Designing a nanobody against an N-acetyltransferase

The target is an N-acetyltransferase from the Bacteroidota/Chlorobiota group, possibly a single domain of it.

Target sequence: MIEQKKIELDFVVDALTNSIRNTISGDSFRTEVLRLTKNDLKQITKKNGWNFNWKTELENNIKEVYKLTIVGNPNIVQGLVSLTKNSDHVYMDLLENAPFNLGRNKLYEGVAGNLVAYACKISFQKGFEGYVSFTAKTQLIEHYQKSLNAINIGGQLMIINTLSANTLIDKYFKNE

Starting nanobody, numbered sequentially along its chain: EVQLVESGGGLVQAGGSLRLSCVASGIDFGLLVPAWYRQPPGNERDWVATILRRETYYADSVKGRFTVSRDNAKNTLYLQMNSLEPEDTATYYCWDYKRKIWGQGTLVTVSS

All structures and binding effects described here come from computation, and none is an experimental measurement.

The first candidate carries L52F in the nanobody's CDR2, and predicted affinity increases greatly. The original leucine rests against target Y131 and against I153 and I159, which lie in strands. Phenylalanine keeps these contacts and also touches H89, in a target loop, while binder E55 gives up a hydrogen bond to target S87. A broad, nonpolar ring probably covers this patch of aromatic and aliphatic side chains more fully than leucine does. This candidate becomes the best design so far.

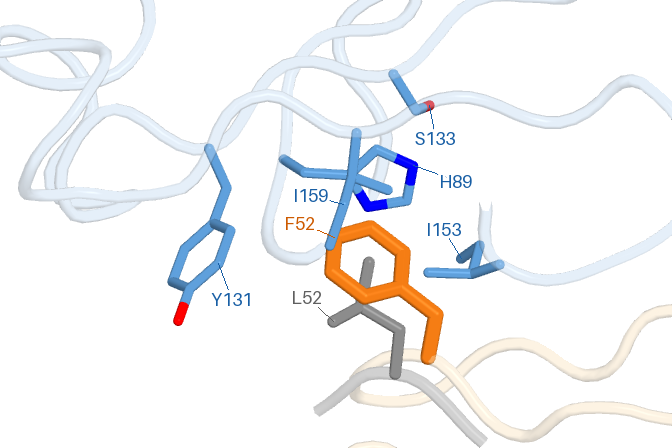
L52F near target H89, Y131, I153 and I159, with the old side chain in gray, the new one in orange and target residues in blue. Here and below, any dashes link polar atoms that lie close in one sampled model; only those that persist from model to model count as bonds in the text.

Y57H, also in CDR2, is predicted to be advantageous. Tyrosine and histidine both lie against target L157, so the position keeps its partner. The difference appears nearby, where binder E55 gains a hydrogen bond to target H89. The smaller ring may leave room for that bond to form, though the link is only an inference. H57 is carried forward with F52.

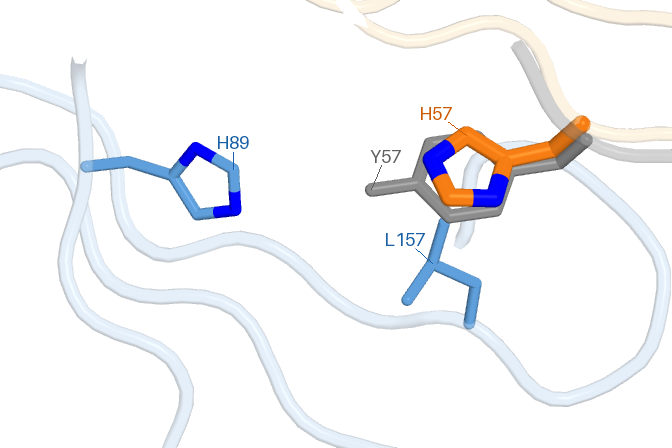
Y57H beside target H89 and L157.

Moving to CDR3, Y97H is predicted to be severely damaging. The tyrosine leans on target I153 and forms hydrogen bonds to the backbone of I153 and G154, combining a nonpolar contact with a polar attachment to a strand. With histidine, no reliable model of the complex emerges, so there are no new contacts to inspect. The shorter ring may be unable to reach the same backbone groups. Y97 stays.

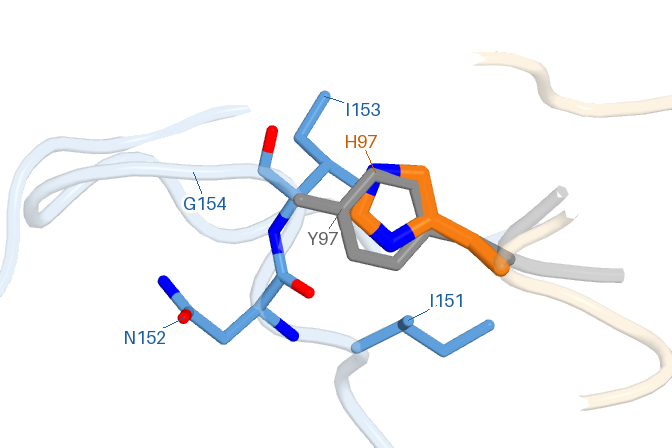
Y97H near target I151, N152, I153 and G154, with the variant laid onto the earlier design's pose.

With Y97F, predicted affinity decreases sharply, and again the binder's placement on the target is uncertain. Phenylalanine is tyrosine without the hydroxyl, which makes this an informative comparison. It suggests that the hydroxyl matters, plausibly through the hydrogen bonding to the target backbone, and that an aromatic ring against I153 is not enough. The tyrosine is retained.

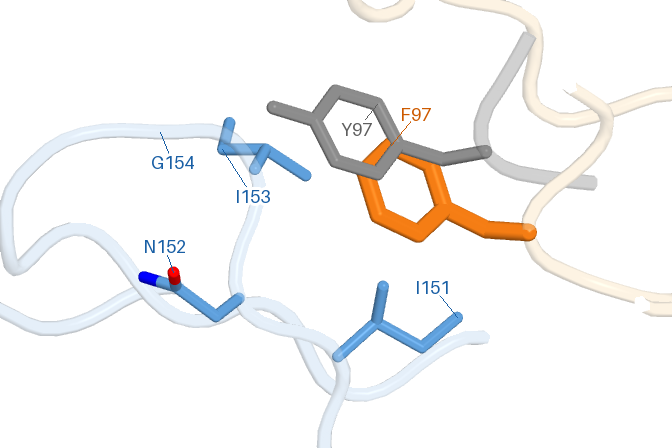
Y97F beside target I151, N152, I153 and G154.

Back in CDR2, R53N brings a large decrease in predicted affinity. In the best design so far, the arginine lies along target D88 and Y131, hydrogen bonds to the D88 backbone, and forms salt bridges with D88 and E129. Asparagine instead hydrogen bonds to target S87 and touches H89. The disturbance spreads through the binder: T50 loses contact with target I153, F52 trades Y131 for L157, and R54 loses its backbone hydrogen bond to D88. A new salt bridge between binder E55 and target K6 does not make up for this. The pattern suggests that position 53 helps seat the whole of CDR2, and the substitution is dropped.

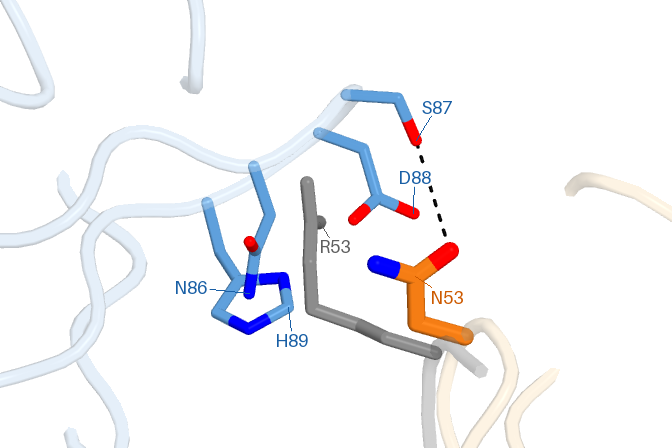
R53N near target N86, S87, D88 and H89, with the old binder laid onto the new pose.

R53Y is predicted to be highly damaging too. The tyrosine settles against target N86, S87 and H89, leaving the arginine's partners D88, Y131 and E129. Binder R54 no longer rests against D88, and E55 loses its hydrogen bond to target H89. Size alone is evidently insufficient, perhaps because a rigid ring cannot follow the path of a flexible chain. R53 remains.

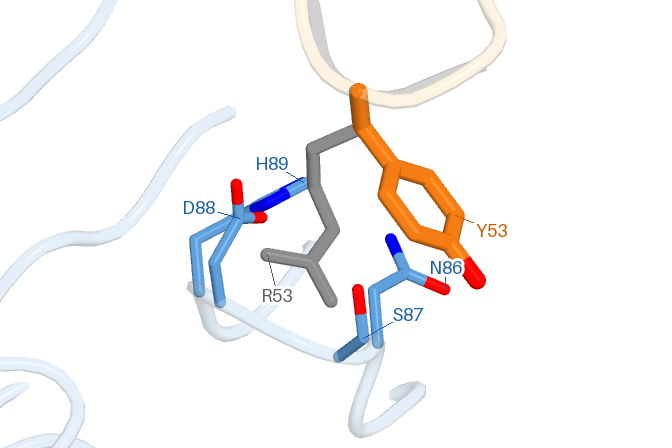
R53Y near target N86, S87, D88 and H89, with the old binder laid onto the new pose.

Predicted affinity increases with K98H, in CDR3. The lysine has no persistent contact with the target, whereas histidine forms a hydrogen bond to N161, in a target loop. Next door, binder Y97 gains contact with target I151. Histidine has fewer rotatable bonds than lysine and can either donate or accept a hydrogen bond, which may suit it to pairing with an asparagine amide. The best design so far is now L52F + Y57H + K98H.

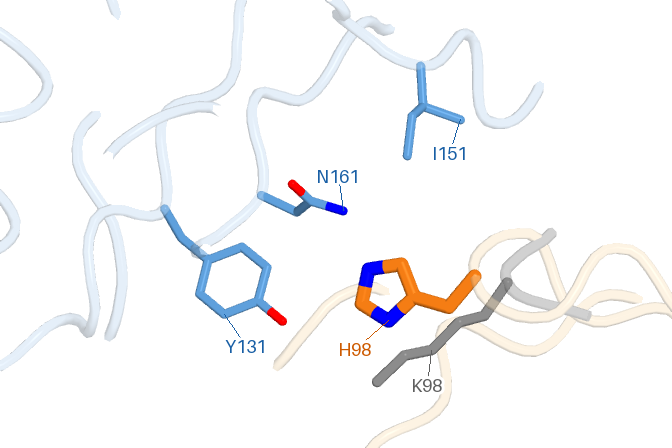
K98H beside target Y131, I151 and N161.

On this background, Y97L is predicted to be damaging. The tyrosine now contacts target I151, N152 and I153 and hydrogen bonds to the I153 backbone. Leucine still touches the isoleucines, but it loses N152 and the hydrogen bond. Binder H98 also loses its bond to target N161, although binder V33 comes into contact with I153. Nonpolar contact seems to replace only part of what tyrosine provides, so Y97 is kept.

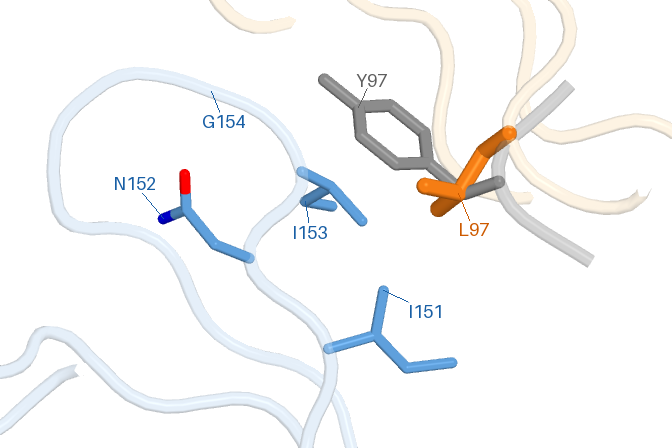
Y97L beside target I151, N152, I153 and G154.

Y97H is tried again, now with H98 beside it, and predicted affinity decreases steeply. As before, the prediction yields no dependable binding arrangement in place of the tyrosine's hold on the I151 to I153 stretch of the target. The changed neighbour does not rescue histidine at 97, and the candidate is set aside.

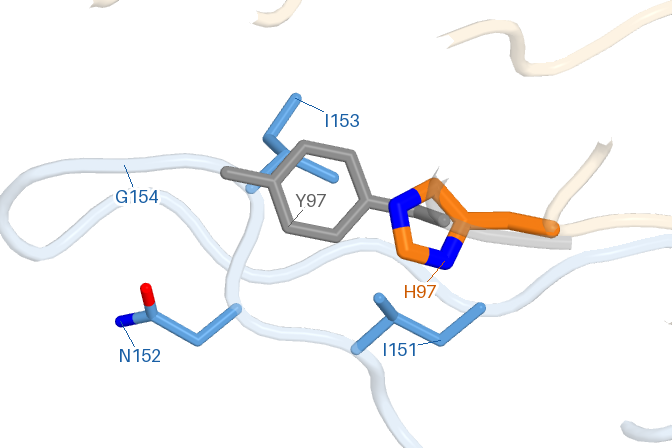
Y97H beside target I151, N152, I153 and G154.

The CDR2 substitution F52Q is predicted to be very damaging. Of phenylalanine's partners on the target, H89, Y131, I153 and I159, glutamine keeps only Y131. In CDR3, Y97 loses contact with target I151 and H98 loses its hydrogen bond to N161. Some contacts appear: binder V33 touches I153, R53 hydrogen bonds to the backbone of target F128, and E55 hydrogen bonds to S133. They do not compensate, probably because a polar amide is a poor cover for the isoleucines. F52 stays.

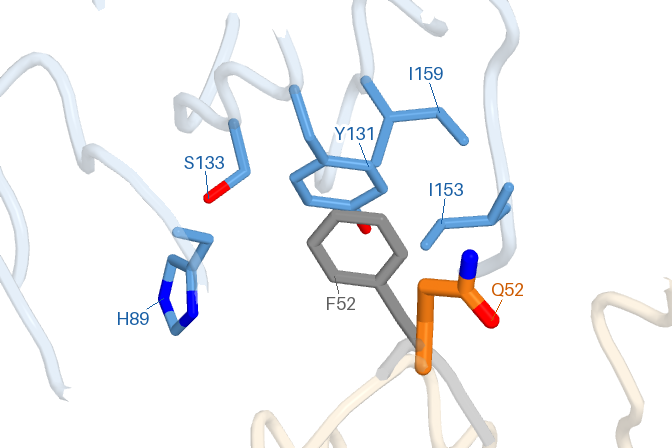
F52Q among target H89, Y131, S133, I153 and I159.

F52L restores the original residue, and predicted affinity decreases. Here leucine touches the same target residues as phenylalanine, H89 included. Binder V33 even gains contact with I153, and R53 gains a hydrogen bond to the F128 backbone. The contacts therefore do not explain the loss, and merely reaching H89 cannot be the whole advantage of phenylalanine. The order of phenylalanine, then leucine, then glutamine is consistent with a site that rewards broad nonpolar coverage. Phenylalanine is retained.

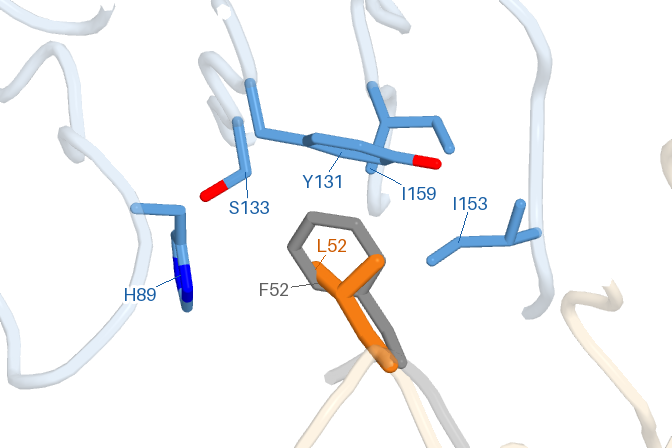
F52L among target H89, Y131, S133, I153 and I159.

A large decrease in predicted affinity follows R53S. Serine can hydrogen bond to target D88, but it gives up the arginine's close fit against D88 and Y131 and the salt bridge with E129. Binder R54 loses its hold on D88, backbone hydrogen bond included, and E55 no longer lies against target H89, while V33 gains contact with I153. A short polar side chain appears unable to keep CDR2 seated on this target loop, and R53 is kept.

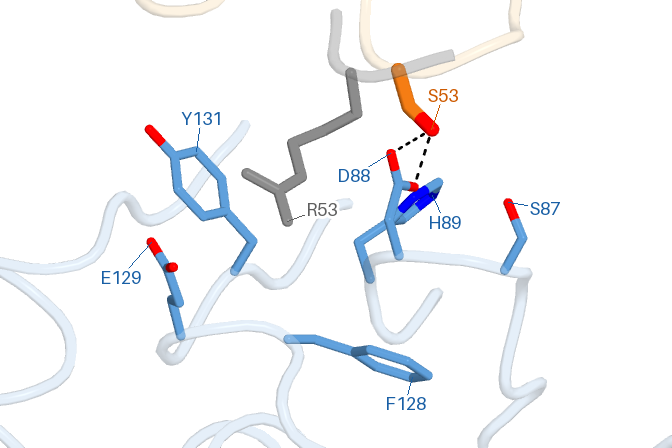
R53S near target S87, D88, H89, E129 and Y131.

Y97G removes the CDR3 side chain altogether and is predicted to be damaging. Glycine only grazes target I151, and the tyrosine's contacts with N152 and I153 are gone. Binder V33 and W95 now touch I153, which may partly make up for the missing ring. Neither glycine nor leucine costs as much as histidine or phenylalanine did in their own comparisons, and the contacts do not settle why. The penalty clearly does not just track lost bulk. Y97 remains.

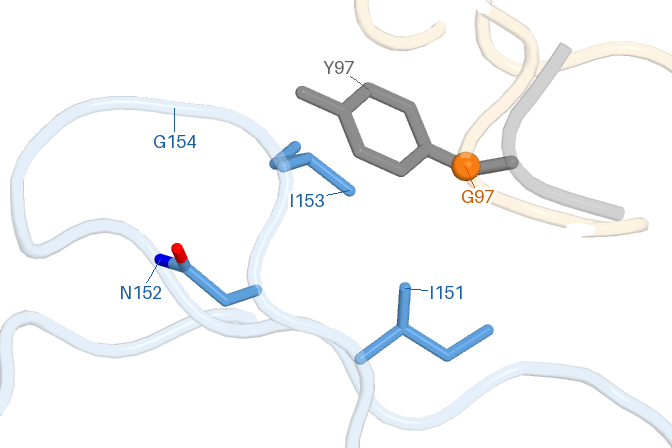
Y97G beside target I151, N152, I153 and G154.

For R53V, predicted affinity decreases greatly, and the complex cannot be modelled with confidence. Valine is short and branches close to the backbone, so it may be unable to span target D88 and Y131 as arginine does. Without a trustworthy structure this remains conjecture. The substitution is not adopted.

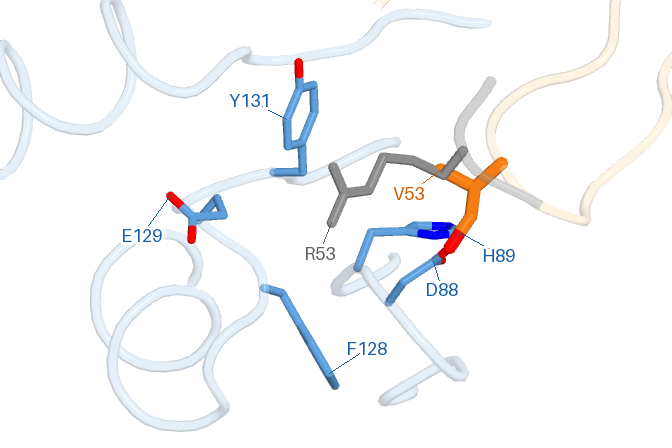
R53V near target D88, H89, F128, E129 and Y131.

R53L is predicted to be tolerated, with affinity about unchanged. Leucine cannot form the salt bridge with target E129 or donate a side-chain hydrogen bond, yet it keeps contact with D88 and Y131 and adds H89. This comparison changes how the position should be read, because positive charge turns out to be dispensable in the model. What arginine and leucine share, and the modelled asparagine, tyrosine and serine lack, is a snug fit against both D88 and Y131. The aliphatic part of arginine may therefore do much of its work. With no gain from leucine, R53 stays.

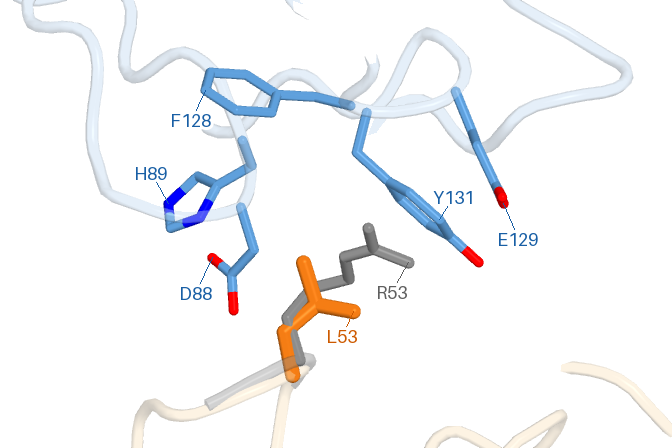
R53L near target D88, H89, F128, E129 and Y131.

At the adjacent CDR2 position, R54N leaves predicted affinity essentially the same. Both residues lie against target D88 and bond to it through their own backbone, and asparagine adds a hydrogen bond to S87. A bond made by the backbone can survive a change of side chain, which probably explains the tolerance. The added bond brings no evident benefit, so R54 is retained.

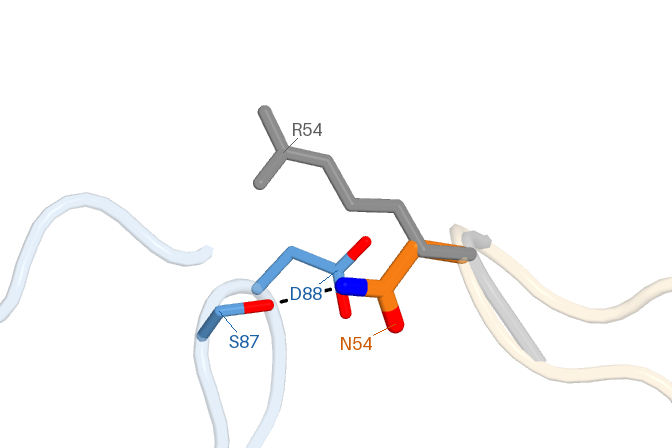
R54N beside target S87 and D88.

The best design overall is L52F + Y57H + K98H. It has a confidently modelled interface and a large increase in predicted affinity over the starting nanobody.

Final sequence: EVQLVESGGGLVQAGGSLRLSCVASGIDFGLLVPAWYRQPPGNERDWVATIFRRETHYADSVKGRFTVSRDNAKNTLYLQMNSLEPEDTATYYCWDYHRKIWGQGTLVTVSS

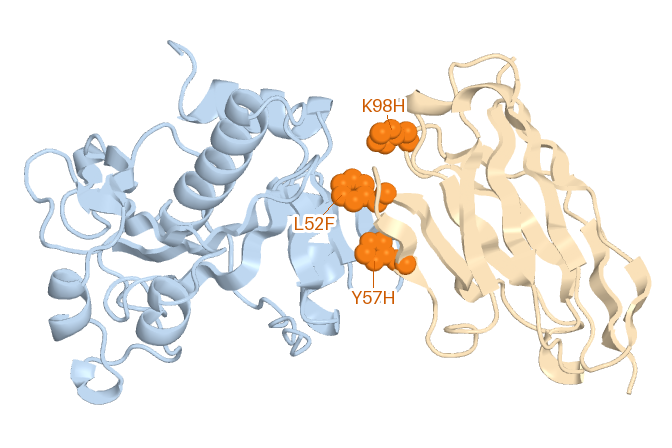
The whole final complex, with the target in pale blue, the binder in pale orange and the side chains that differ from the start as orange spheres.

For this target, the predictions favor an interface carried by binder positions 52, 53 and 97. Position 52 does best with a broad nonpolar ring over target H89, Y131, I153 and I159. Position 53 needs a side chain that lies against target D88 and Y131, as arginine and leucine do. Position 97 favors tyrosine, which both covers the strand around target I153 and hydrogen bonds to its backbone. Around these, histidine is preferred to tyrosine at 57, against target L157, and to lysine at 98, where it bonds to N161. Position 54 accepts arginine or asparagine, each keeping the backbone bond to D88. Framework W47, against target G154 and G155, and CDR2 T50, against I153, also belong to the interface but were not varied.

The predictions argue against a smaller or polar side chain at 52, against short residues or tyrosine at 53, and against replacing Y97, even with the closely similar phenylalanine. New hydrogen bonds elsewhere are not predicted to make up for losing the close fit at these positions.